Designing a minibinder against a MerR family regulator

How does a binder grip a surface where oily leucines lie among charged arginines and glutamates? Covering nonpolar atoms is generally favorable, but taking water away from a charge is costly unless a polar partner replaces it. This is the problem posed by a largely helical site on our target, a MerR family transcriptional regulator from Actinomycetota. All structures here are modeled, so read every effect on binding as a prediction rather than a measurement.

Target sequence, possibly one domain of the protein: MTPTLPSVAPNSGPVSLRISEAAAQAGTSTRTLRYYEELGLLRPSRHSVGGARRYTEDDVARLRRIRELQELLGFDLGEIGDILRNEDQLAELRNEVQAGVTPERHRQILDEAMEINNRLRALVRAKQDRLQVMMQELEAKARRYRARFKELDTGSGAASRSRASG

Starting minibinder, 83 residues: SEIRRRFDERLAEARRFVREQLGGYPKLVRFFEEPLDEAERQFDRAAARGAAGGAAEERALNKLNWIFAVAERRYRELFMNPL

Computed backbone of the complex, before any changes:
């Protein structure tokens, strides 16, 4: 007698989620997941025997990361792609260290990781700089509004008298 | 309701995790507390709509679970990174 499970859960056996299960775990829709695949933001998915797309826990983590970058940090999809490519390189280096390396190779890996980290810092800095321009514009408006309030409260008589006497 | 209980329990768990496990990084704690607070507001708005809000309640719970998973991953990256 073959036991029948009530449902297929992502943590109850081999990592093999259907698209709806992966999207649900990542808190997004299947349409959004397919869109990210089309853009190349997800790693190539595995297929079951019969051709249905299957997703791993790593795919769910990737979806959650894309959502974090977009929804919590405000990056656009192009920026997200750049960030993810650099993060993938770091993950590869991390996996190599975990598999065991000589101290010499580990030092080389840290040098490479620093270079990748510097590229990621530059991507973040570029976004910070664009937001700073907007902040400066808003601060300038606030200064103008304060000056306008002061003009309305005090009138222009003192300023006119100063110009006339000069 | 059952979804209210699940949401409240999960939210308390997420807030505790963020405060206790990320507490050495105050800006990171705030980074996660803000979207957790927003998820709570979204849930409360949905709940106020009664039966019409049920799908929105589920979306708020899914958002909460997502934020929690992101916080858990950030913890692993800070403290369990072999690099």
């Amino acid at each position: 007698m073959t036991p029948t499970l009530p449902s297929v859960a992502p943590n109850s056996g081999p990592v093999s989620l259907r698209i709806s299960e992966a999207a649900a775990q990542a808190g997004t829709s299947t349409r959004t997941l397919r869109y990210y695949e089309e853009l190349g933001l997800l790693r190539p998915s595995r297929h079951s025997v019969g051709g249905a797309r299957r997703y791993t826990e790593d795919d769910v983590a990737r979806l959650r990361r894309i959502r974090e970058l977009q929804e919590l940090l405000g990056f656009d999809l192009g920026e997200i792609g750049d960030i993810l490519r650099n993060e993938d390189q770091l993950a590869e280096l991390r996996n190599e260290v975990q598999a065991g390396v000589t101290p010499e190779r580990h030092r080389q890996i840290l040098d490479e990781a620093m270079e990748i980290n510097n590229r990621l810092r530059a991507l973040v800095r570029a976004k910070q700089d664009r937001l700073q321009v907007m902040m400066q514009e808003l601060e300038a408006k606030a200064r103008r509004y304060r000056a306008r309030f002061k003009e309305l409260d005090t009138g222009s008589g003192a300023a006119s008298r100063s110009r006339a006497s000069g | 309701s059952e979804i209210r209980r699940r949401f409240d329990e999960r939210l308390a768990e997420a807030r505790r995790f963020v405060r206790e496990q990320l507490g050495g990084y105050p800006k990171l704690v705030r980074f996660f507390e803000e979207p957790l607070d927003e998820a709570e507001r979204q849930f409360d708005r949905a709940a106020a709509r009664g039966a019409a809000g049920g799908a929105a309640e589920e979306r708020a719970l899914n958002k909460l679970n997502w934020i929690f998973a992101v916080a858990e991953r950030r913890y692993r990256e800070l403290f369990m990174n072999p690099l």

On the binder's second helix, F31 and P35 lie against target L72, with F31 also reaching L73. The third helix brings W66, A69, V70 and R74 to the target stretch from R64 to L72, and the tail, N81 to L83, rests around target R94. Each mutant is made from and compared with the working design, the best sequence so far.

1. W66D/N81E ranks far lower than the starting design. Binder W66 had rested against target R64, R67, E71 and L72, and binder N81 against target R94, but the mutant cannot be placed reliably. Losing the large indole ring is a plausible cause, although the two mutations are not separated here.

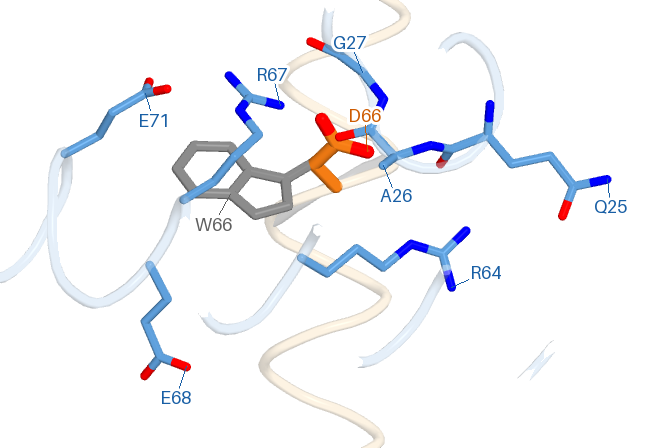
W66D overlaid on the earlier pose, with the old side chain gray, the new one orange and target residues, including R64, R67 and E71, blue. Throughout, dashed lines are the polar contacts of just the one model drawn; the text goes by what most predictions agree on, which may be fewer bonds.

2. R74K is predicted to bind better, and it becomes the working design. Lysine, like arginine, forms a salt bridge from the third helix to target E68 while sitting near the positive charge of target R65. The smaller charged group may fit this mixed neighborhood more comfortably, but the unchanged contacts do not explain the gain.

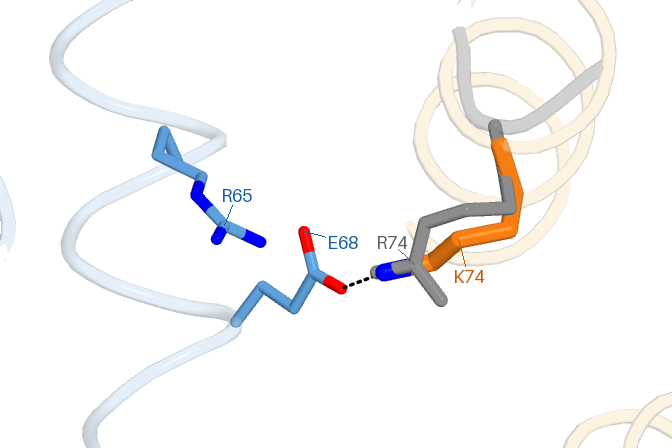
R74K beside target R65 and E68.

3. With V70I/K74T, predicted affinity falls. Isoleucine touches target E68 as valine did, and binder I67 gains a contact with target L72, but threonine at 74 finds no lasting partner. The missing salt bridge to E68 is a likely cost, though extra bulk at 70 could also contribute.

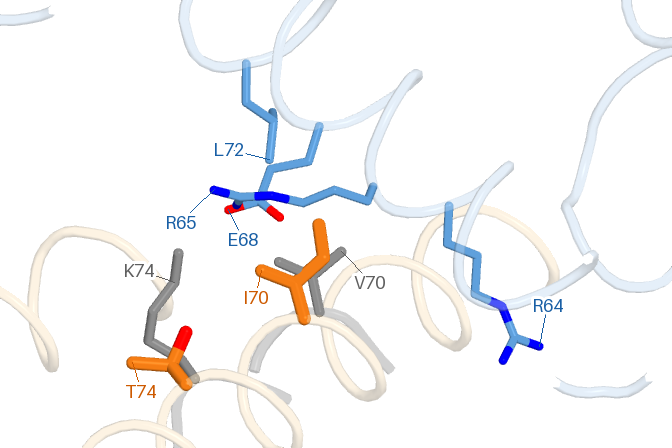
V70I/K74T with target R64, R65, E68 and L72.

4. W66M is computed to be highly unfavorable. In the working design, tryptophan supplements its packing with a hydrogen bond to the backbone of target R64; with methionine, no dependable binding geometry emerges. Methionine is nonpolar but has neither a flat ring nor a side-chain donor, which suggests that hydrophobicity alone is insufficient here.

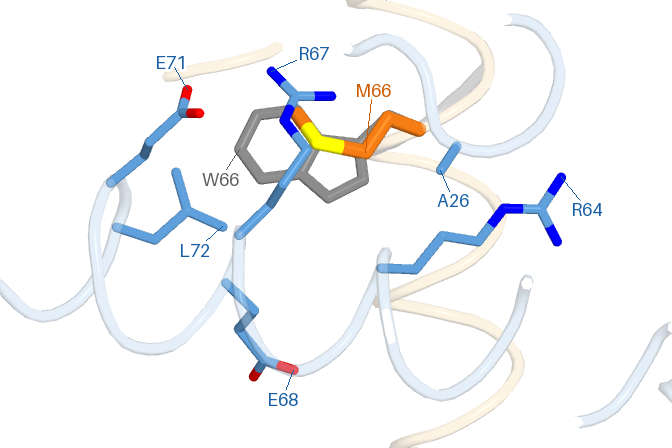
W66M superimposed on the earlier pose, among target R64, R67, E71 and L72.

5. R76M is predicted to diminish binding. Neither side chain at this third-helix position touches the target consistently. Nearby, however, binder R73 loses its packing against target R65, along with their close approach of like charges. The effect may be indirect, and these opposing changes leave its cause unclear.

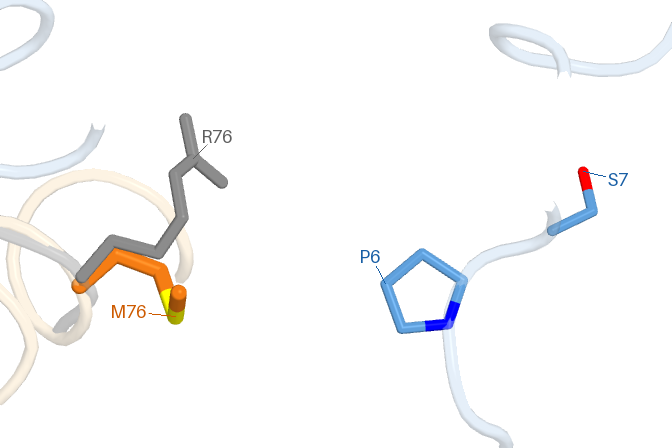
R76M near target P6 and S7.

6. M80F leaves predicted affinity about the same, so the working design keeps methionine. Position 80 lies in the binder's tail, where neither residue holds a contact with the target. An aromatic ring presumably offers little without a surface to settle on.

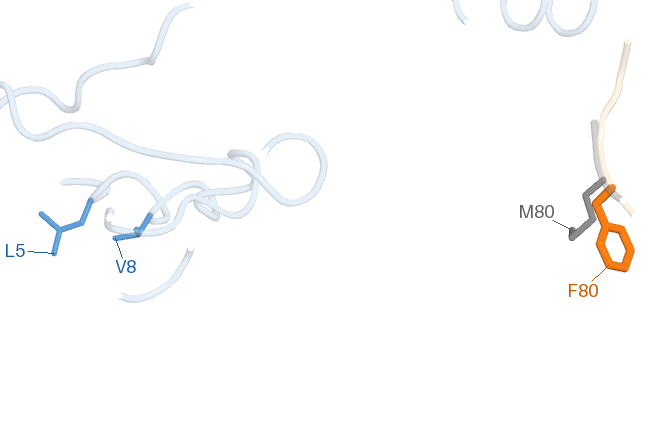
M80F with target L5 and V8.

7. M80Y ranks about level with the working design and is not adopted. Tyrosine adds a hydroxyl to the ring, yet it too finds no stable partner. The position seems indifferent among the three large side chains examined.

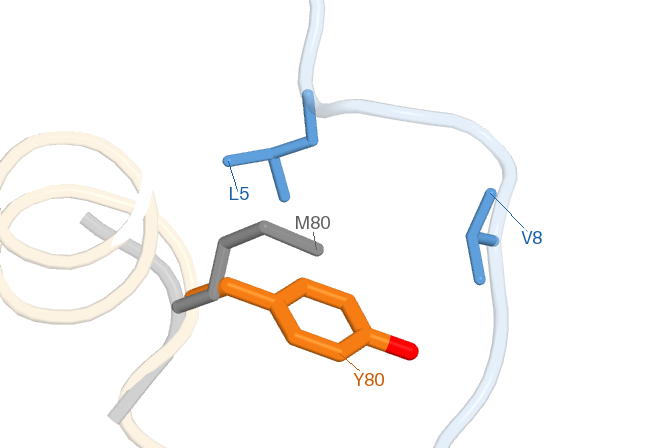
M80Y with target L5 and V8.

8. L83V is predicted to bind much worse. The binder's terminal leucine had nestled against target L93, R94 and V97, whereas valine only grazes target I109, L110 and A113. Binder P82 also loses its contact with target R94. The shorter side chain probably lacks the reach to keep the tail seated.

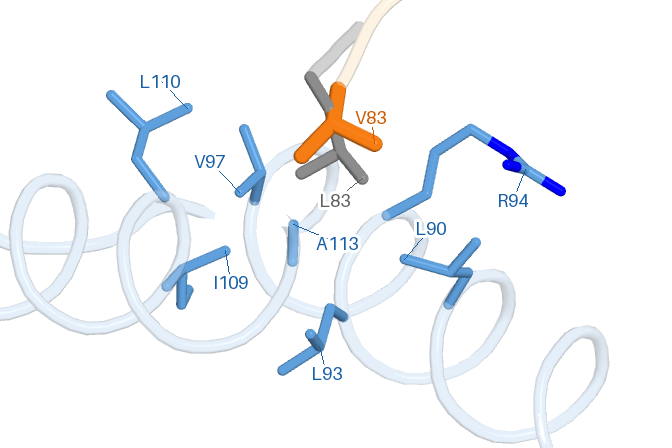
L83V among target L93, R94, V97, I109, L110 and A113.

9. Predicted affinity rises with K63D, which joins R74K in the working design. Lysine at this third-helix position had no persistent contact, while aspartate forms a salt bridge with target R67. Reversing the charge appears to recruit an idle position into the interface by complementing a nearby arginine.

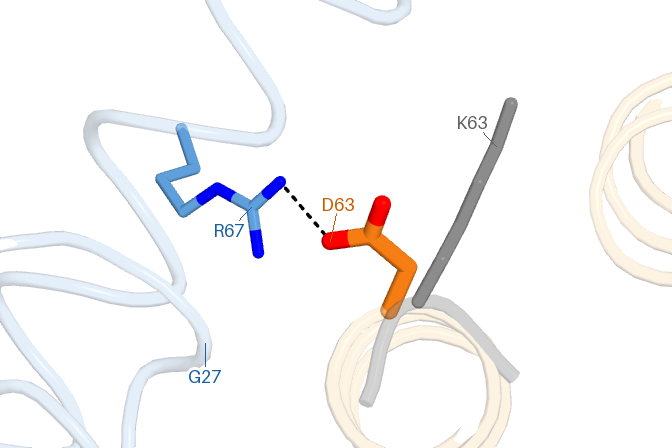
K63D with target G27 and R67.

10. W66Y/L83I ranks far lower. The original residues engage separate target patches, W66 around R64 and R67 and L83 around L93 and V97, and the double mutant has no trustworthy placement. Tyrosine has a smaller ring system, and isoleucine branches closer to the backbone. Either change of shape could be responsible.

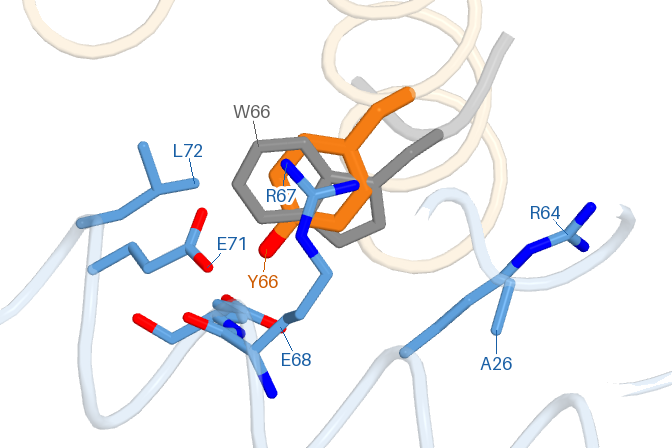
W66Y with target R64, R67, E68, E71 and L72.

11. W66E is predicted to diminish binding sharply. The packing and backbone hydrogen bond of tryptophan give way to a complex too uncertain to interpret. Glutamate might seem suited to target R64 and R67, but target E68 and E71 are also close, and a carboxylate is probably a poor substitute for a broad ring.

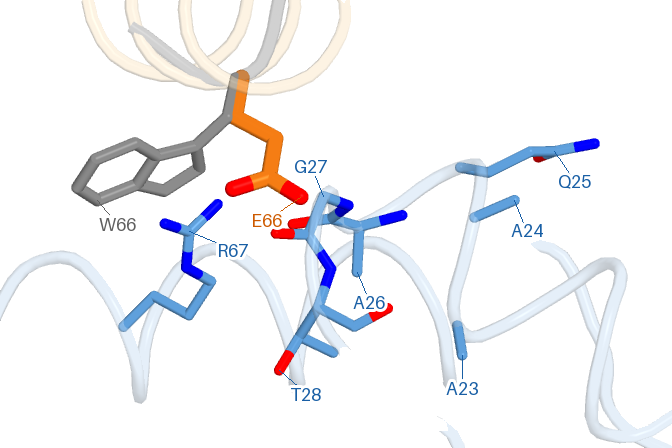
W66E laid over the earlier pose, near target A26, G27 and R67.

12. P82D is computed to be unfavorable. Proline in the tail had leaned on target R94 and Q98; aspartate holds neither, despite the positive charge on R94. Binder R73 also trades its salt bridge with target E87 for one with E68. Proline's compact ring and restricted backbone may both help position the tail.

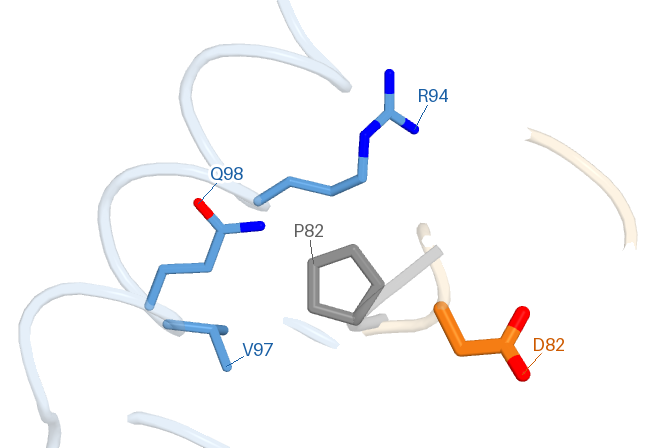
P82D beside target R94, V97 and Q98.

13. L83Y ranks lower. Tyrosine retains target R94, touches L110 and hydrogen bonds to H106, but gives up L93 and V97. The binder shifts, its P82 leaving target R94 and Q98 and its R73 switching from target E87 to E68. The larger ring's new contacts apparently do not repay the rearrangement.

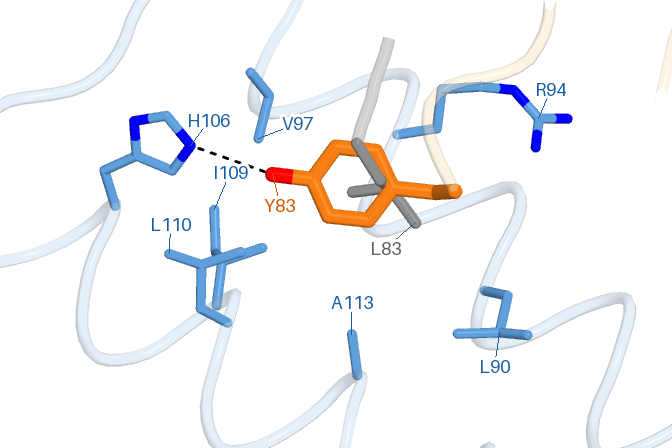
L83Y among target R94, V97, H106 and L110.

14. With D63Q, the design is predicted to bind worse. Glutamine still reaches target R67, but through a neutral hydrogen bond in place of the salt bridge. Binder R73 gains a salt bridge to target E68 without making up the difference. This supports the inference that negative charge matters at 63.

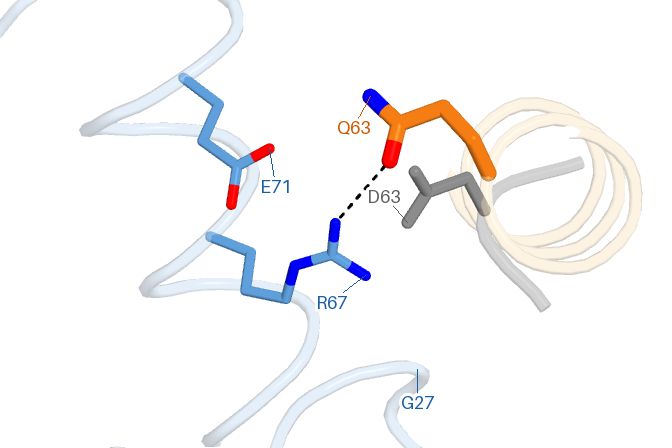
D63Q with target G27, R67 and E71.

15. F31Y/F79Y is predicted to boost binding, and both mutations are carried forward. On the second helix, Y31 preserves the ring's contacts with target L72 and L73 and adds a hydrogen bond to target E68. Binder position 79 has no lasting target contact before or after. The hydroxyl at 31 is the more visible explanation, but neither mutation is tested alone.

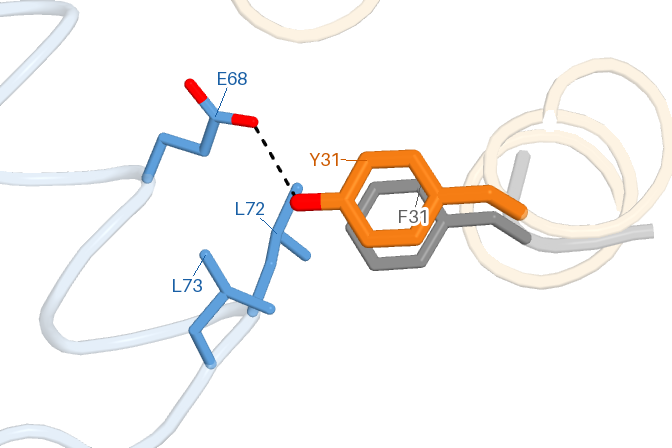
F31Y with target E68, L72 and L73.

16. Predicted affinity falls steeply with W66Y/R76L. Tyrosine still lies against target R64 and R67, but loses E71 and L72, and its hydrogen bond goes to the backbone of E68 instead of R64. Binder L76 gains a contact with target T4. Reduced coverage at 66 fits the earlier losses, though replacing R76 was also unfavorable in R76M and may share the responsibility.

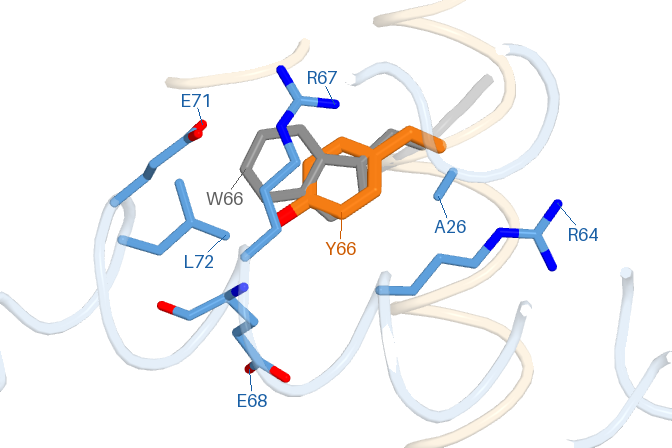
W66Y amid target R64, R67, E68, E71 and L72.

The best design overall is mutant 15, which carries F31Y/K63D/R74K/F79Y. It ranks far higher than the start, and its interface is modeled with confidence.

Final sequence: SEIRRRFDERLAEARRFVREQLGGYPKLVRYFEEPLDEAERQFDRAAARGAAGGAAEERALNDLNWIFAVAERKYRELYMNPL

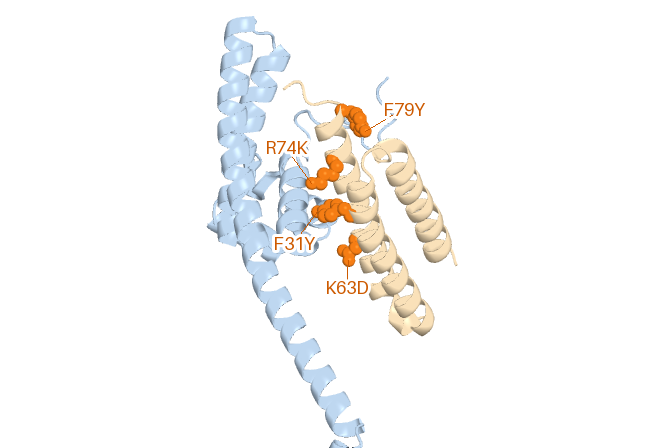
The final complex, with the target pale blue, the binder pale orange and side chains that differ from the start as orange spheres.

What does this target want from a binder? The predictions favor two well-fitted nonpolar anchors. Tryptophan at binder position 66 spans target R64, R67, E71 and L72 and hydrogen bonds to the R64 backbone. Leucine at 83 fits target L93, R94 and V97, with binder P82 alongside on target R94 and Q98.

Around these anchors, the predictions favor complementary polar groups: aspartate at 63 for target R67, and lysine at 74 for target E68. Tyrosine at 31, favored together with F79Y, serves both kinds of chemistry, offering its ring to the target leucines and its hydroxyl to E68.

For predicted affinity, avoid replacing binder W66, shrinking or enlarging L83, putting aspartate at 82, or neutralizing D63. Keep K74, and keep R76 even though it has no steady partner. Aromatic substitutions at 80 are tolerated but bring no computed benefit.